Interviewer: What is the target?

Designer: A putative membrane protein from Pseudomonadaceae, possibly just one domain of it. The site is mostly helical, with adjoining loops, and mixes acidic and hydrophobic side chains. All structures and outcomes here are computed, and no experiment supports them.

Interviewer: The target sequence is: MKTAHMFKTGALAVAMSFAASSAWAMEAEEFVDSAAEKGFAEIETSKLALERGQAEEVNQFAQKMIEDHRSTNEELKEMAQKKNIEFPDDATLMDRGKAMILQLREGENFDQAYANNQVVAHEQTIEIYEQASQELQDEELKKWASDQLGMLRDHYGEAKQLQTQTGAEDGGNNNSGNGGSGSNTGMNNTSGGSGQGNTGGN

The starting binder, a nanobody, is: QVQLVESGGGLVQAGGSLRLSCVVSGSIPFFYAMGWYRQAPGKQRELVAAITNFNRTKYVDSVKGRFTISKDNAKKTVYLQMNSLKPEDTADYFCNLQDRLKGKLDVWGQGTQVTVSS

Predicted starting complex, target first:
């Protein structure tokens, strides 16, 4: 009898999942480099917000971001030096961030663009710090990354509140202002249909 | 969505060379790994070579010194230079892209056949 048709392909999917996820644990050098880049970009973007921001809420948020992220980057730099891990110099960090900074500078509605940027930037930074807090072998850096997550999550919440205050991106997650609609997905970028004008206005 | 398109496979004599290319379409994760895997008939898929956004590389022992993985960020392309090819290198070669943060993205190409004749 021909039994060659009995084999299954199920084992293939399982093997790919295991091989992929565990091969590249985050290393201390990768964390330091990535976190330095994110912190530097945050400081420079928020300096631009002090220069270009119109709303008082934007200026207050930006000042807090500069203060908190400078402190975080100084701590990270000291830990990297103590551990003989290279910390990127300012010229390198500026080169990496300049395209995003230029894009914000040239936008027409700075306050809204900044608020949207801050939400996305903090999401990415939180993902890096969460991974580091789970994967780093260096226990001091691992704990330090974990200790920063509270502050980073608070910043994220404040950035989302800034979105609402500036009338930026109302992708449904600003439903406190639209509480009745509650069922927002990324879907209700359209729920304000004819009512999108409520974000326009002086 | 992210897609991977491989090219460069084919038939080559033992001792010859091939260069595989993998072009990424779509957004590449901030923190990624890309690589080449191969599967010969009746065998499990195995890692051949991989590279991260930080240029960390890994190779299976049987290809060290013969194969070189590299990338071109501007072209969103990863290459596998395969020198001194042996009949044992005959397999389907697959490109892979992984998001190293949380493992949300794990994308495979359709593969390209490499056949090394005696």
């Amino acid at each position: 009898m021909k039994t060659a048709h009995m084999f299954k392909t199920g084992a293939l999917a399982v093997a790919m999942s295991f091989a992929a996820s565990s091969a590249w644990a985050m290393e201390a050098e990768e964390f330091v480099d990535s976190a330095a880049e994110k912190g530097f970009a945050e400081i420079e973007t928020s300096k631009l917000a002090l220069e270009r921001g119109q709303a008082e809420e934007v200026n207050q948020f930006a000042q807090k971001m500069i203060e908190d992220h400078r402190s975080t980057n100084e701590e990270l730099k000291e830990m990297a030096q103590k551990k003989n891990i290279e910390f990127p110099d300012d010229a390198t960090l500026m080169d990496r961030g300049k395209a995003m900074i230029l894009q914000l500078r040239e936008g027409e509605n700075f306050d809204q663009a900044y608020a949207n940027n801050q939400v996305v930037a903090h999401e990415q930074t939180i993902e890096i710090y969460e991974q580091a807090s789970q994967e780093l072998q260096d226990e001091e850096l691992k704990k330090w990354a974990s200790d920063q997550l509270g502050m980073l999550r608070d910043h994220y919440g404040e950035a989302k509140q800034l979105q609402t205050q500036t009338g930026a991106e109302d992708g449904g997650n600003n439903n406190s202002g639209n509480g009745g609609s509650g069922s927002n997905t990324g879907m209700n970028n359209t729920s304000g249909g004819s009512g999108q004008g409520n974000t326009g206005g002086n | 969505q992210v897609q991977l398109v491989e090219s460069g496979g084919g038939l080559v004599q033992a001792g010859g060379s091939l260069r595989l290319s993998c072009v990424v379409s779509g957004s590449i994760p901030f923190f990624y790994a890309m690589g080449w895997y191969r599967q010969a008939p009746g065998k499990q898929r195995e890692l051949v070579a991989a590279i991260t956004n930080f240029n960390r590389t890994k190779y299976v022992d049987s290809v060290k010194g013969r194969f070189t993985i590299s990338k071109d960020n501007a072209k969103k392309t990863v290459y596998l230079q395969m020198n001194s090819l042996k009949p044992e290198d005959t397999a389907d070669y697959f490109c892979n892209l992984q998001d190293r943060l949380k493992g949300k993205l794990d994308v495979w190409g359709q593969g390209t056949q490499v056949t090394v004749s005696s």

Numbering runs sequentially along each chain, with no antibody scheme. How does this first reference sit?

Designer: Its CDR1 lies against target Met26, Glu30, Glu37, Lys38 and Ile128. CDR2 and CDR3 flank target Trp24, and CDR3 also reaches the helix carrying Glu127 and Gln131.

Interviewer: The first trial makes the binder mutations Phe31→Met, Phe54→His and Leu105→Tyr. What happens?

Designer: It ranks better and becomes the reference. In CDR1, residue 31 trades target Met26 for Ser34 and Ile128, keeping Glu30. In CDR2, residue 54 leaves target Glu30, keeps Asp33, adds Ser34 and Arg96, and hydrogen-bonds to Glu37. CDR3 residue 105 has no lasting contact either way. The pose shifts, bringing binder framework residues Tyr37 and Arg45 onto target Ser22 and Phe18. No single mutation can be credited.

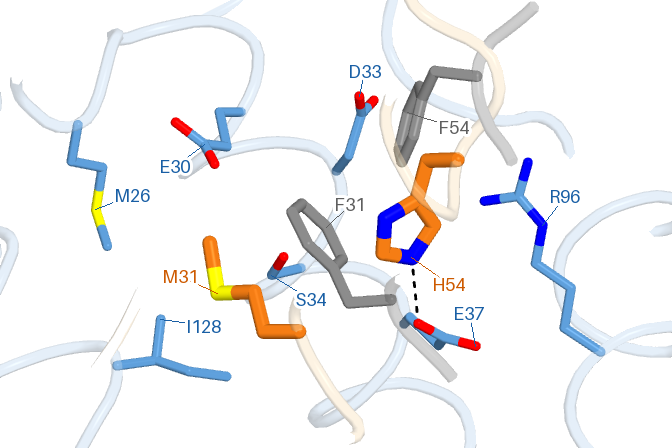
Phe31→Met and Phe54→His near target Glu30, Ser34 and Glu37, with old side chains gray, new ones orange and target residues blue. In every panel, a dashed line is a polar contact in that particular model; the text counts only contacts that most of the models share.

Interviewer: What about Arg100→Asn in CDR3?

Designer: That ranks far worse. Arginine lies against target Trp24, hydrogen-bonds to the Trp24 and Ala25 backbone, and forms a salt bridge with Glu30. Asparagine makes only a backbone hydrogen bond to target Gln131, probably lacking the reach and charge for the rest.

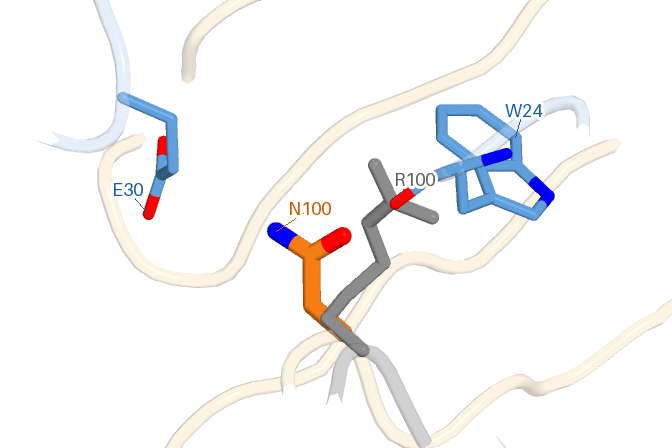
Arg100→Asn beside target Trp24 and Glu30.

Interviewer: And Met31→Ser?

Designer: It is predicted to be severely damaging. Methionine rested against target Glu30, Ser34 and Ile128, while the serine variant cannot be placed reliably. Serine may be too small to fill that space.

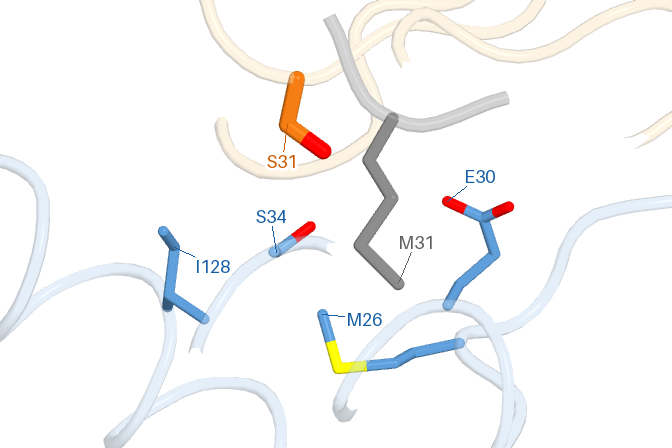
Met31→Ser near target Met26, Glu30, Ser34 and Ile128.

Interviewer: How do Pro29→Leu, Phe30→Tyr and Arg56→Tyr fare together?

Designer: By the model, that variant is far less likely to bind, and its placement is uncertain. Pro29 had no regular partner, Phe30 touched target Lys38 and Gln124, and Arg56 paired with target Asp33. Losing that salt bridge may matter, but the mutations cannot be separated.

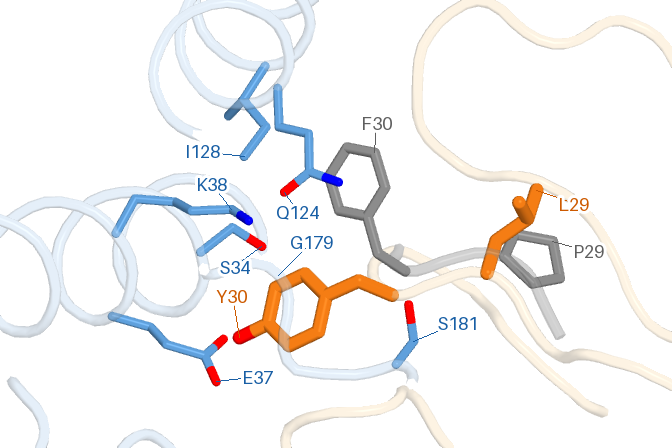
Phe30→Tyr and Pro29→Leu near target Lys38, Gln124 and Ile128.

Interviewer: What does Leu101→Asn do?

Designer: It ranks worse. This CDR3 leucine covers target Glu127 and Ile128, whereas asparagine only grazes Glu127 and Gln131. A polar amide is presumably a poor partner for isoleucine.

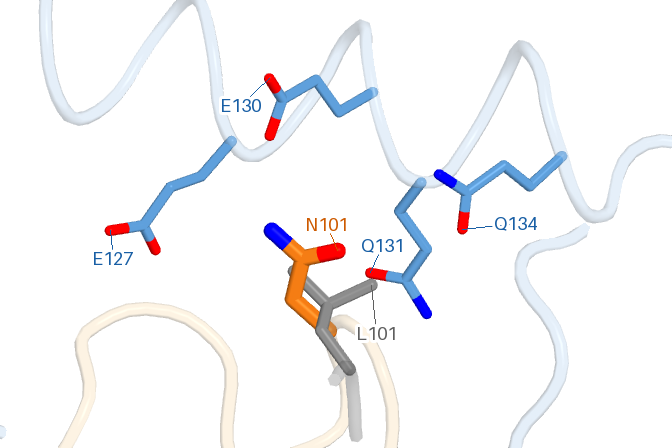
Leu101→Asn beside target Glu127 and Gln131.

Interviewer: And Lys104→Asn, in the same loop?

Designer: It is predicted to be tolerated, leaving the reference in place. Lysine only brushed target Ala23 and asparagine has no consistent partner, so there was probably little to lose.

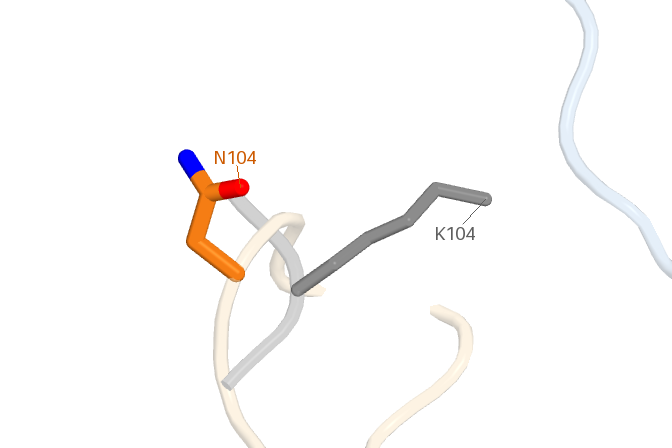
Lys104→Asn, with no target residue close enough to draw.

Interviewer: What comes of Phe30→Val, His54→Phe and Asp106→Asn?

Designer: The ranking is about level, so the reference stays. Valine loosens the contact with target Lys38 and Gln124. Phe54 gives up target Ser34 and the Glu37 hydrogen bond but reaches Pro88. In CDR3, Asn106 settles on target Ala20, which aspartate only skimmed. Gains and losses may cancel.

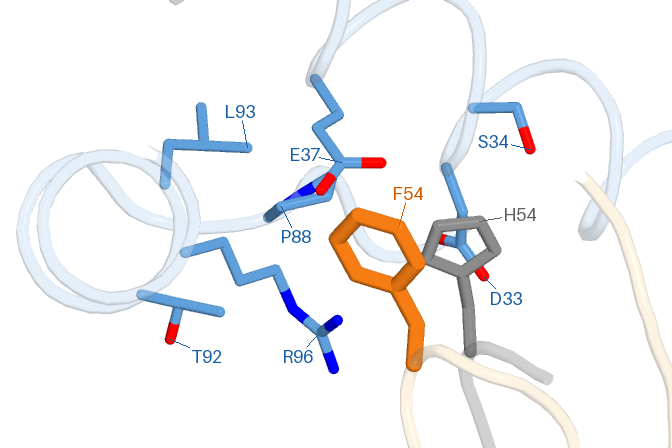
His54→Phe among target Asp33, Glu37, Pro88 and Arg96.

Interviewer: Suppose CDR1 takes Ile28→Thr, Phe30→His and Ala33→Asn?

Designer: The design ranks far worse, with no dependable pose. Ile28 made no lasting contact, but Phe30 met target Lys38 and Gln124, and Ala33 sat against target Trp24. Greater polarity, or crowding at Trp24, could be responsible.

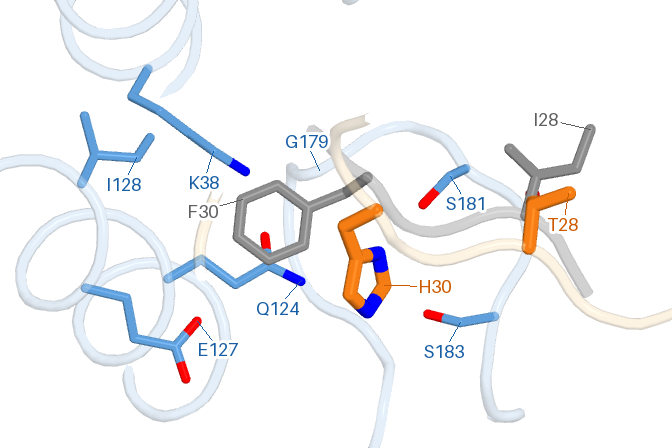
Phe30→His and Ile28→Thr near target Lys38, Gln124 and Ile128.

Interviewer: What about reversing a charge with Lys104→Glu?

Designer: It ranks about the same and is not kept. The binder adopts a different pose, with a faint touch on target Ser17 replacing one on Ala23. Charge here seems to matter little.

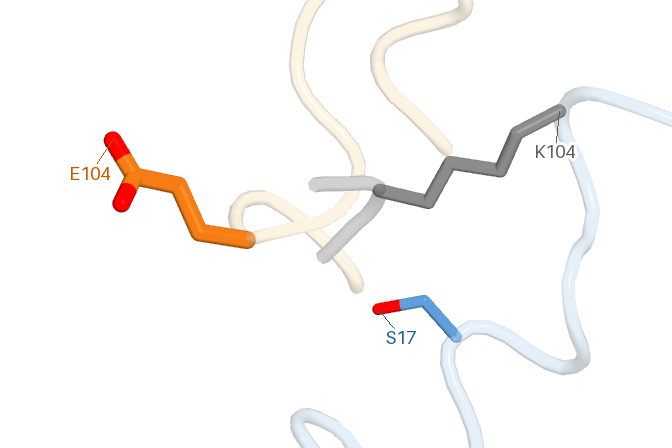
Lys104→Glu near target Ser17.

Interviewer: And His54→Phe by itself?

Designer: It is predicted to be advantageous and becomes the reference. The ring loses target Ser34 and the Glu37 hydrogen bond, still touches Asp33, Glu37 and Arg96, and adds Pro88, Thr92 and Leu93. Covering this greasier patch apparently outweighs the hydrogen bond. Since this restores the starting residue, the first trial's gain probably came from its other mutations.

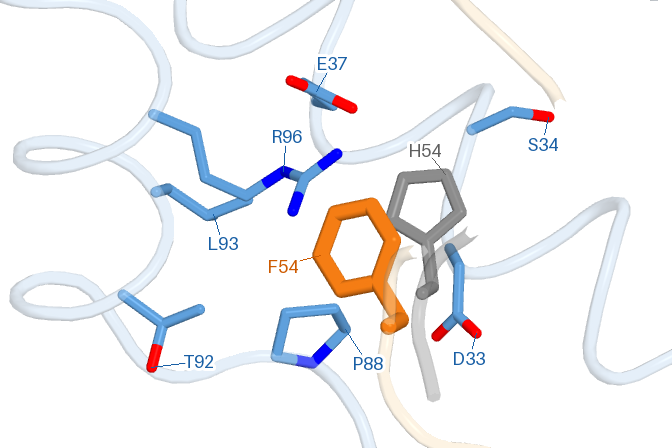
His54→Phe among target Glu37, Pro88, Thr92, Leu93 and Arg96.

Interviewer: How about Phe30→Val, Phe54→Tyr and Tyr105→Lys?

Designer: They rank far worse. Residue 30 exchanges target Glu37, Lys38 and Ile128 for Gln124 alone. Tyr54 leaves the Pro88 and Leu93 patch, touching only target Glu30 and Asp33, while residue 105 still has no steady partner. The hydroxyl may fit that patch poorly, though it is not tested alone.

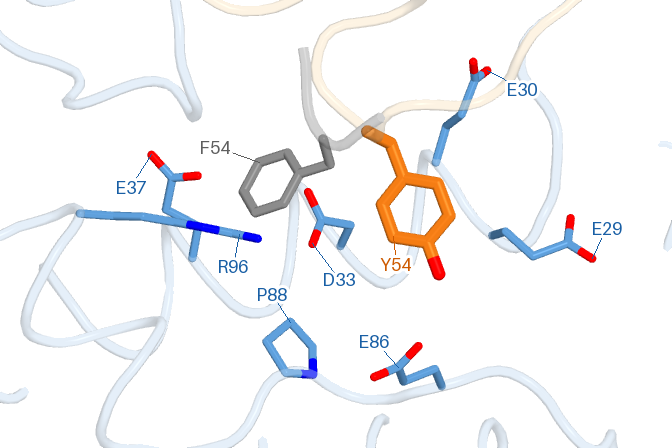
Phe54→Tyr near target Glu30, Asp33 and Pro88.

Interviewer: What follows from Gly26→Leu, Ile28→Leu and Asp106→Glu?

Designer: The model finds this more likely to bind, and it becomes the reference. CDR1 positions 26 and 28 have no persistent contact before or after, and Glu106 hydrogen-bonds to target Ser22 as aspartate did. The pose shifts, but the contacts do not explain the gain.

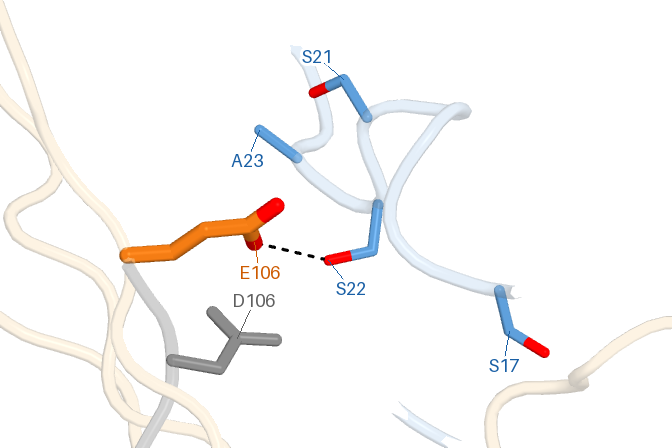
Asp106→Glu beside target Ser22 and Ala23.

Interviewer: And Lys58→Leu, Arg100→Phe and Lys102→Tyr?

Designer: That combination is predicted to be very damaging, and no convincing pose emerges. Binder Lys58, in CDR2, and Arg100 both lay against target Trp24, pairing with Glu27 and Glu30 respectively. Lys102 hardly reached target Gln131. Removing positive charges from an acidic site is a plausible cause.

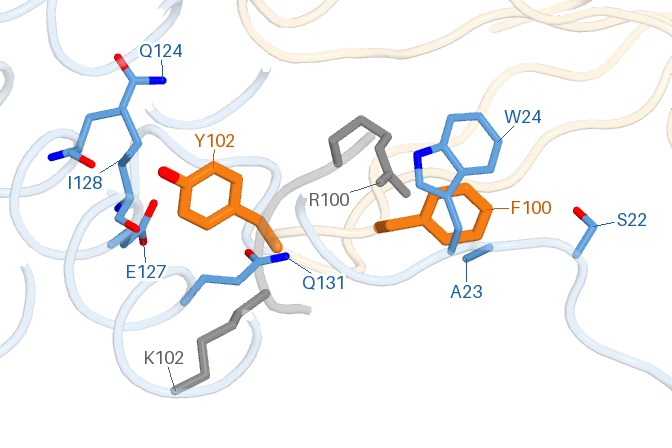
Arg100→Phe and Lys102→Tyr near target Trp24 and Gln131.

Interviewer: What about Pro29→Gly, Phe54→Leu and Lys104→Phe?

Designer: This ranks far worse, with no reliable placement. Pro29 had no steady contact and Lys104 touched target Ala23, whereas Phe54 covered the whole patch around target Pro88. Leucine may not replace that flat ring, though glycine could also loosen CDR1.

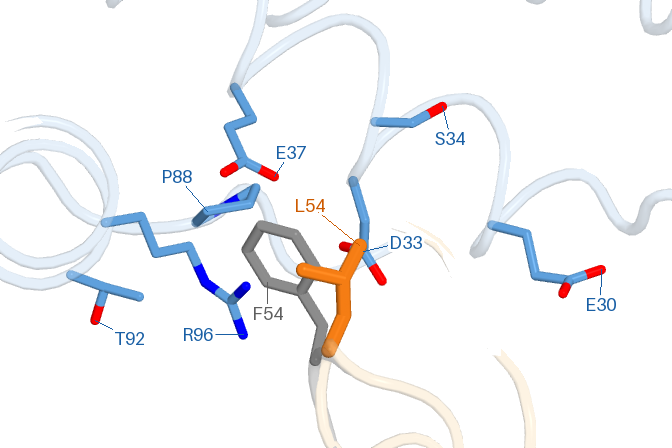
Phe54→Leu near target Asp33, Glu37, Pro88 and Arg96.

Interviewer: And Phe54→Leu with Lys58→Tyr and Lys102→Arg?

Designer: Binding is again predicted to be far less likely, and the pose is unresolved. The mutations remove the ring at 54 and the charge paired with target Glu27, while Lys102 was marginal. Leu54 recurs, which makes it a suspect without isolating it.

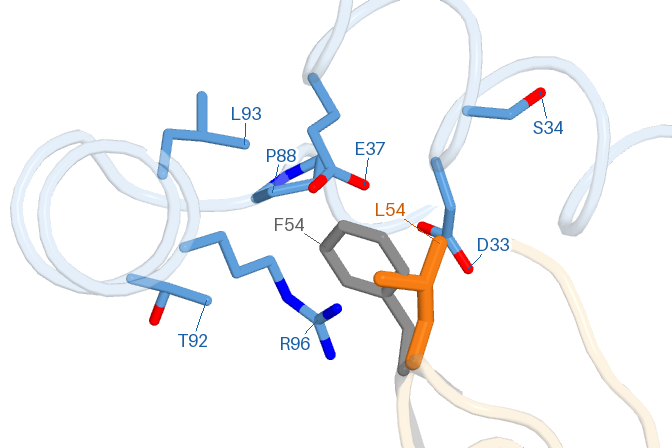
Phe54→Leu near target Pro88, Thr92, Leu93 and Arg96.

Interviewer: How does Met31→Arg fare?

Designer: It ranks far worse. Methionine nestled against target Met26 and Glu30. Arginine keeps Met26, forms a salt bridge with Glu30 and hydrogen-bonds to Gln131, but in a different pose. Attractive new bonds apparently fail to make up for that rearrangement.

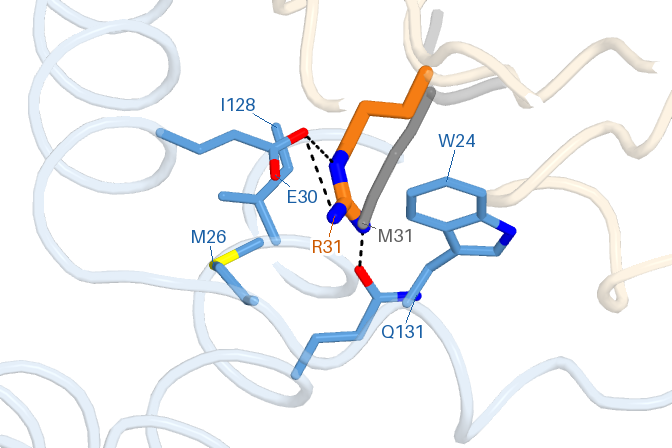
Met31→Arg near target Met26, Glu30 and Gln131.

Interviewer: And the more conservative Met31→Leu?

Designer: That too is predicted to be strongly damaging. Leucine keeps target Glu30 but swaps Met26 for Ser34. As the pose shifts, binder Tyr37 loses target Ser22, and binder Phe54 loses target Leu93. Taken with serine and arginine, this suggests the spot suits a long, unbranched, uncharged side chain.

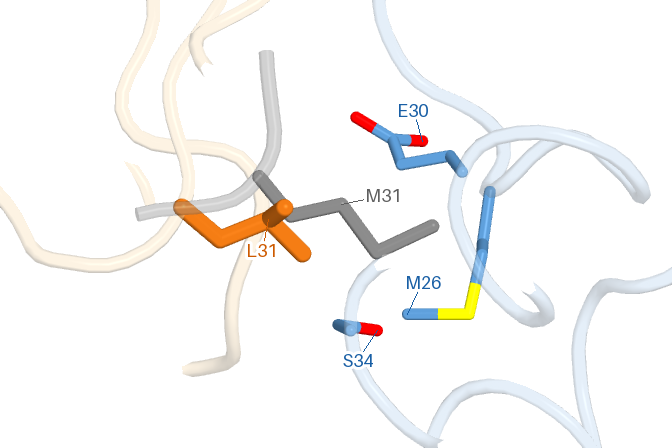
Met31→Leu beside target Met26, Glu30 and Ser34.

Interviewer: What about Phe30→His, Asp99→Leu and Arg100→Tyr?

Designer: The variant ranks far worse. His30 keeps target Ile128 but loses Glu37, Lys38 and Gln124. CDR3 residue 99, previously without a partner, just skims target Trp24. Tyr100 lies broadly across the Trp24 loop and hydrogen-bonds to the Ala23 backbone, but lacks arginine's salt bridge to Glu30. Those losses may outweigh the added packing.

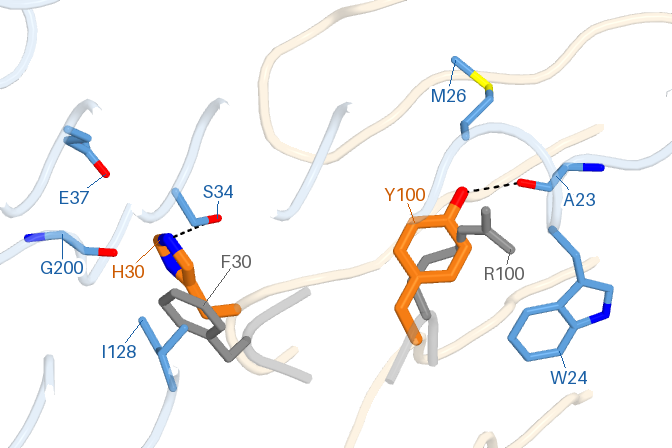
Arg100→Tyr and Phe30→His near target Ala23, Trp24, Glu37 and Ile128.

Interviewer: Which design is best overall?

Designer: The one carrying Gly26→Leu, Ile28→Leu, Phe31→Met, Leu105→Tyr and Asp106→Glu. It ranks far better than the start, with a confidently predicted interface.

Its sequence is: QVQLVESGGGLVQAGGSLRLSCVVSLSLPFMYAMGWYRQAPGKQRELVAAITNFNRTKYVDSVKGRFTISKDNAKKTVYLQMNSLKPEDTADYFCNLQDRLKGKYEVWGQGTQVTVSS

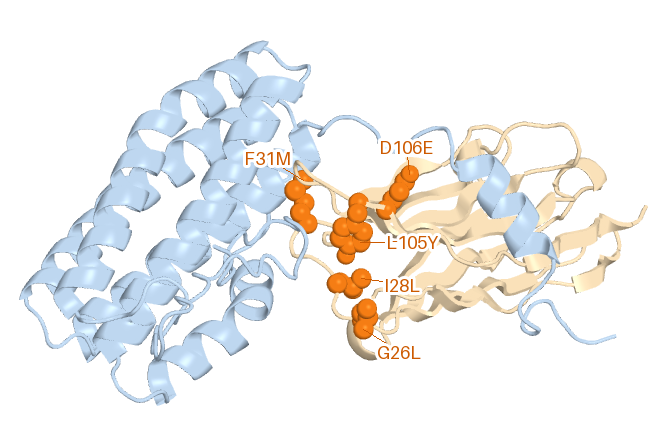
The final complex, with the target pale blue, the binder pale orange and side chains that differ from the start as orange spheres.

Interviewer: So what does this target want from a binder?

Designer: The predictions favor methionine at binder position 31 against target Met26 and Glu30, phenylalanine at 54 on the Pro88 and Leu93 patch, arginine at 100 spanning Trp24 and Glu30, and leucine at 101 against Ile128. Less directly, they support keeping binder Phe30, a small residue at 33, and positive charges at 56 and 58 facing target Asp33 and Glu27. Binder framework residues Tyr37, Arg45 and Trp108 complete the modelled interface at target Phe18 and Ser22, while position 104 accepts asparagine or glutamate. The predictions disfavor shrinking, branching or charging residue 31, replacing Arg100, and putting polar groups where the target offers hydrophobic surface.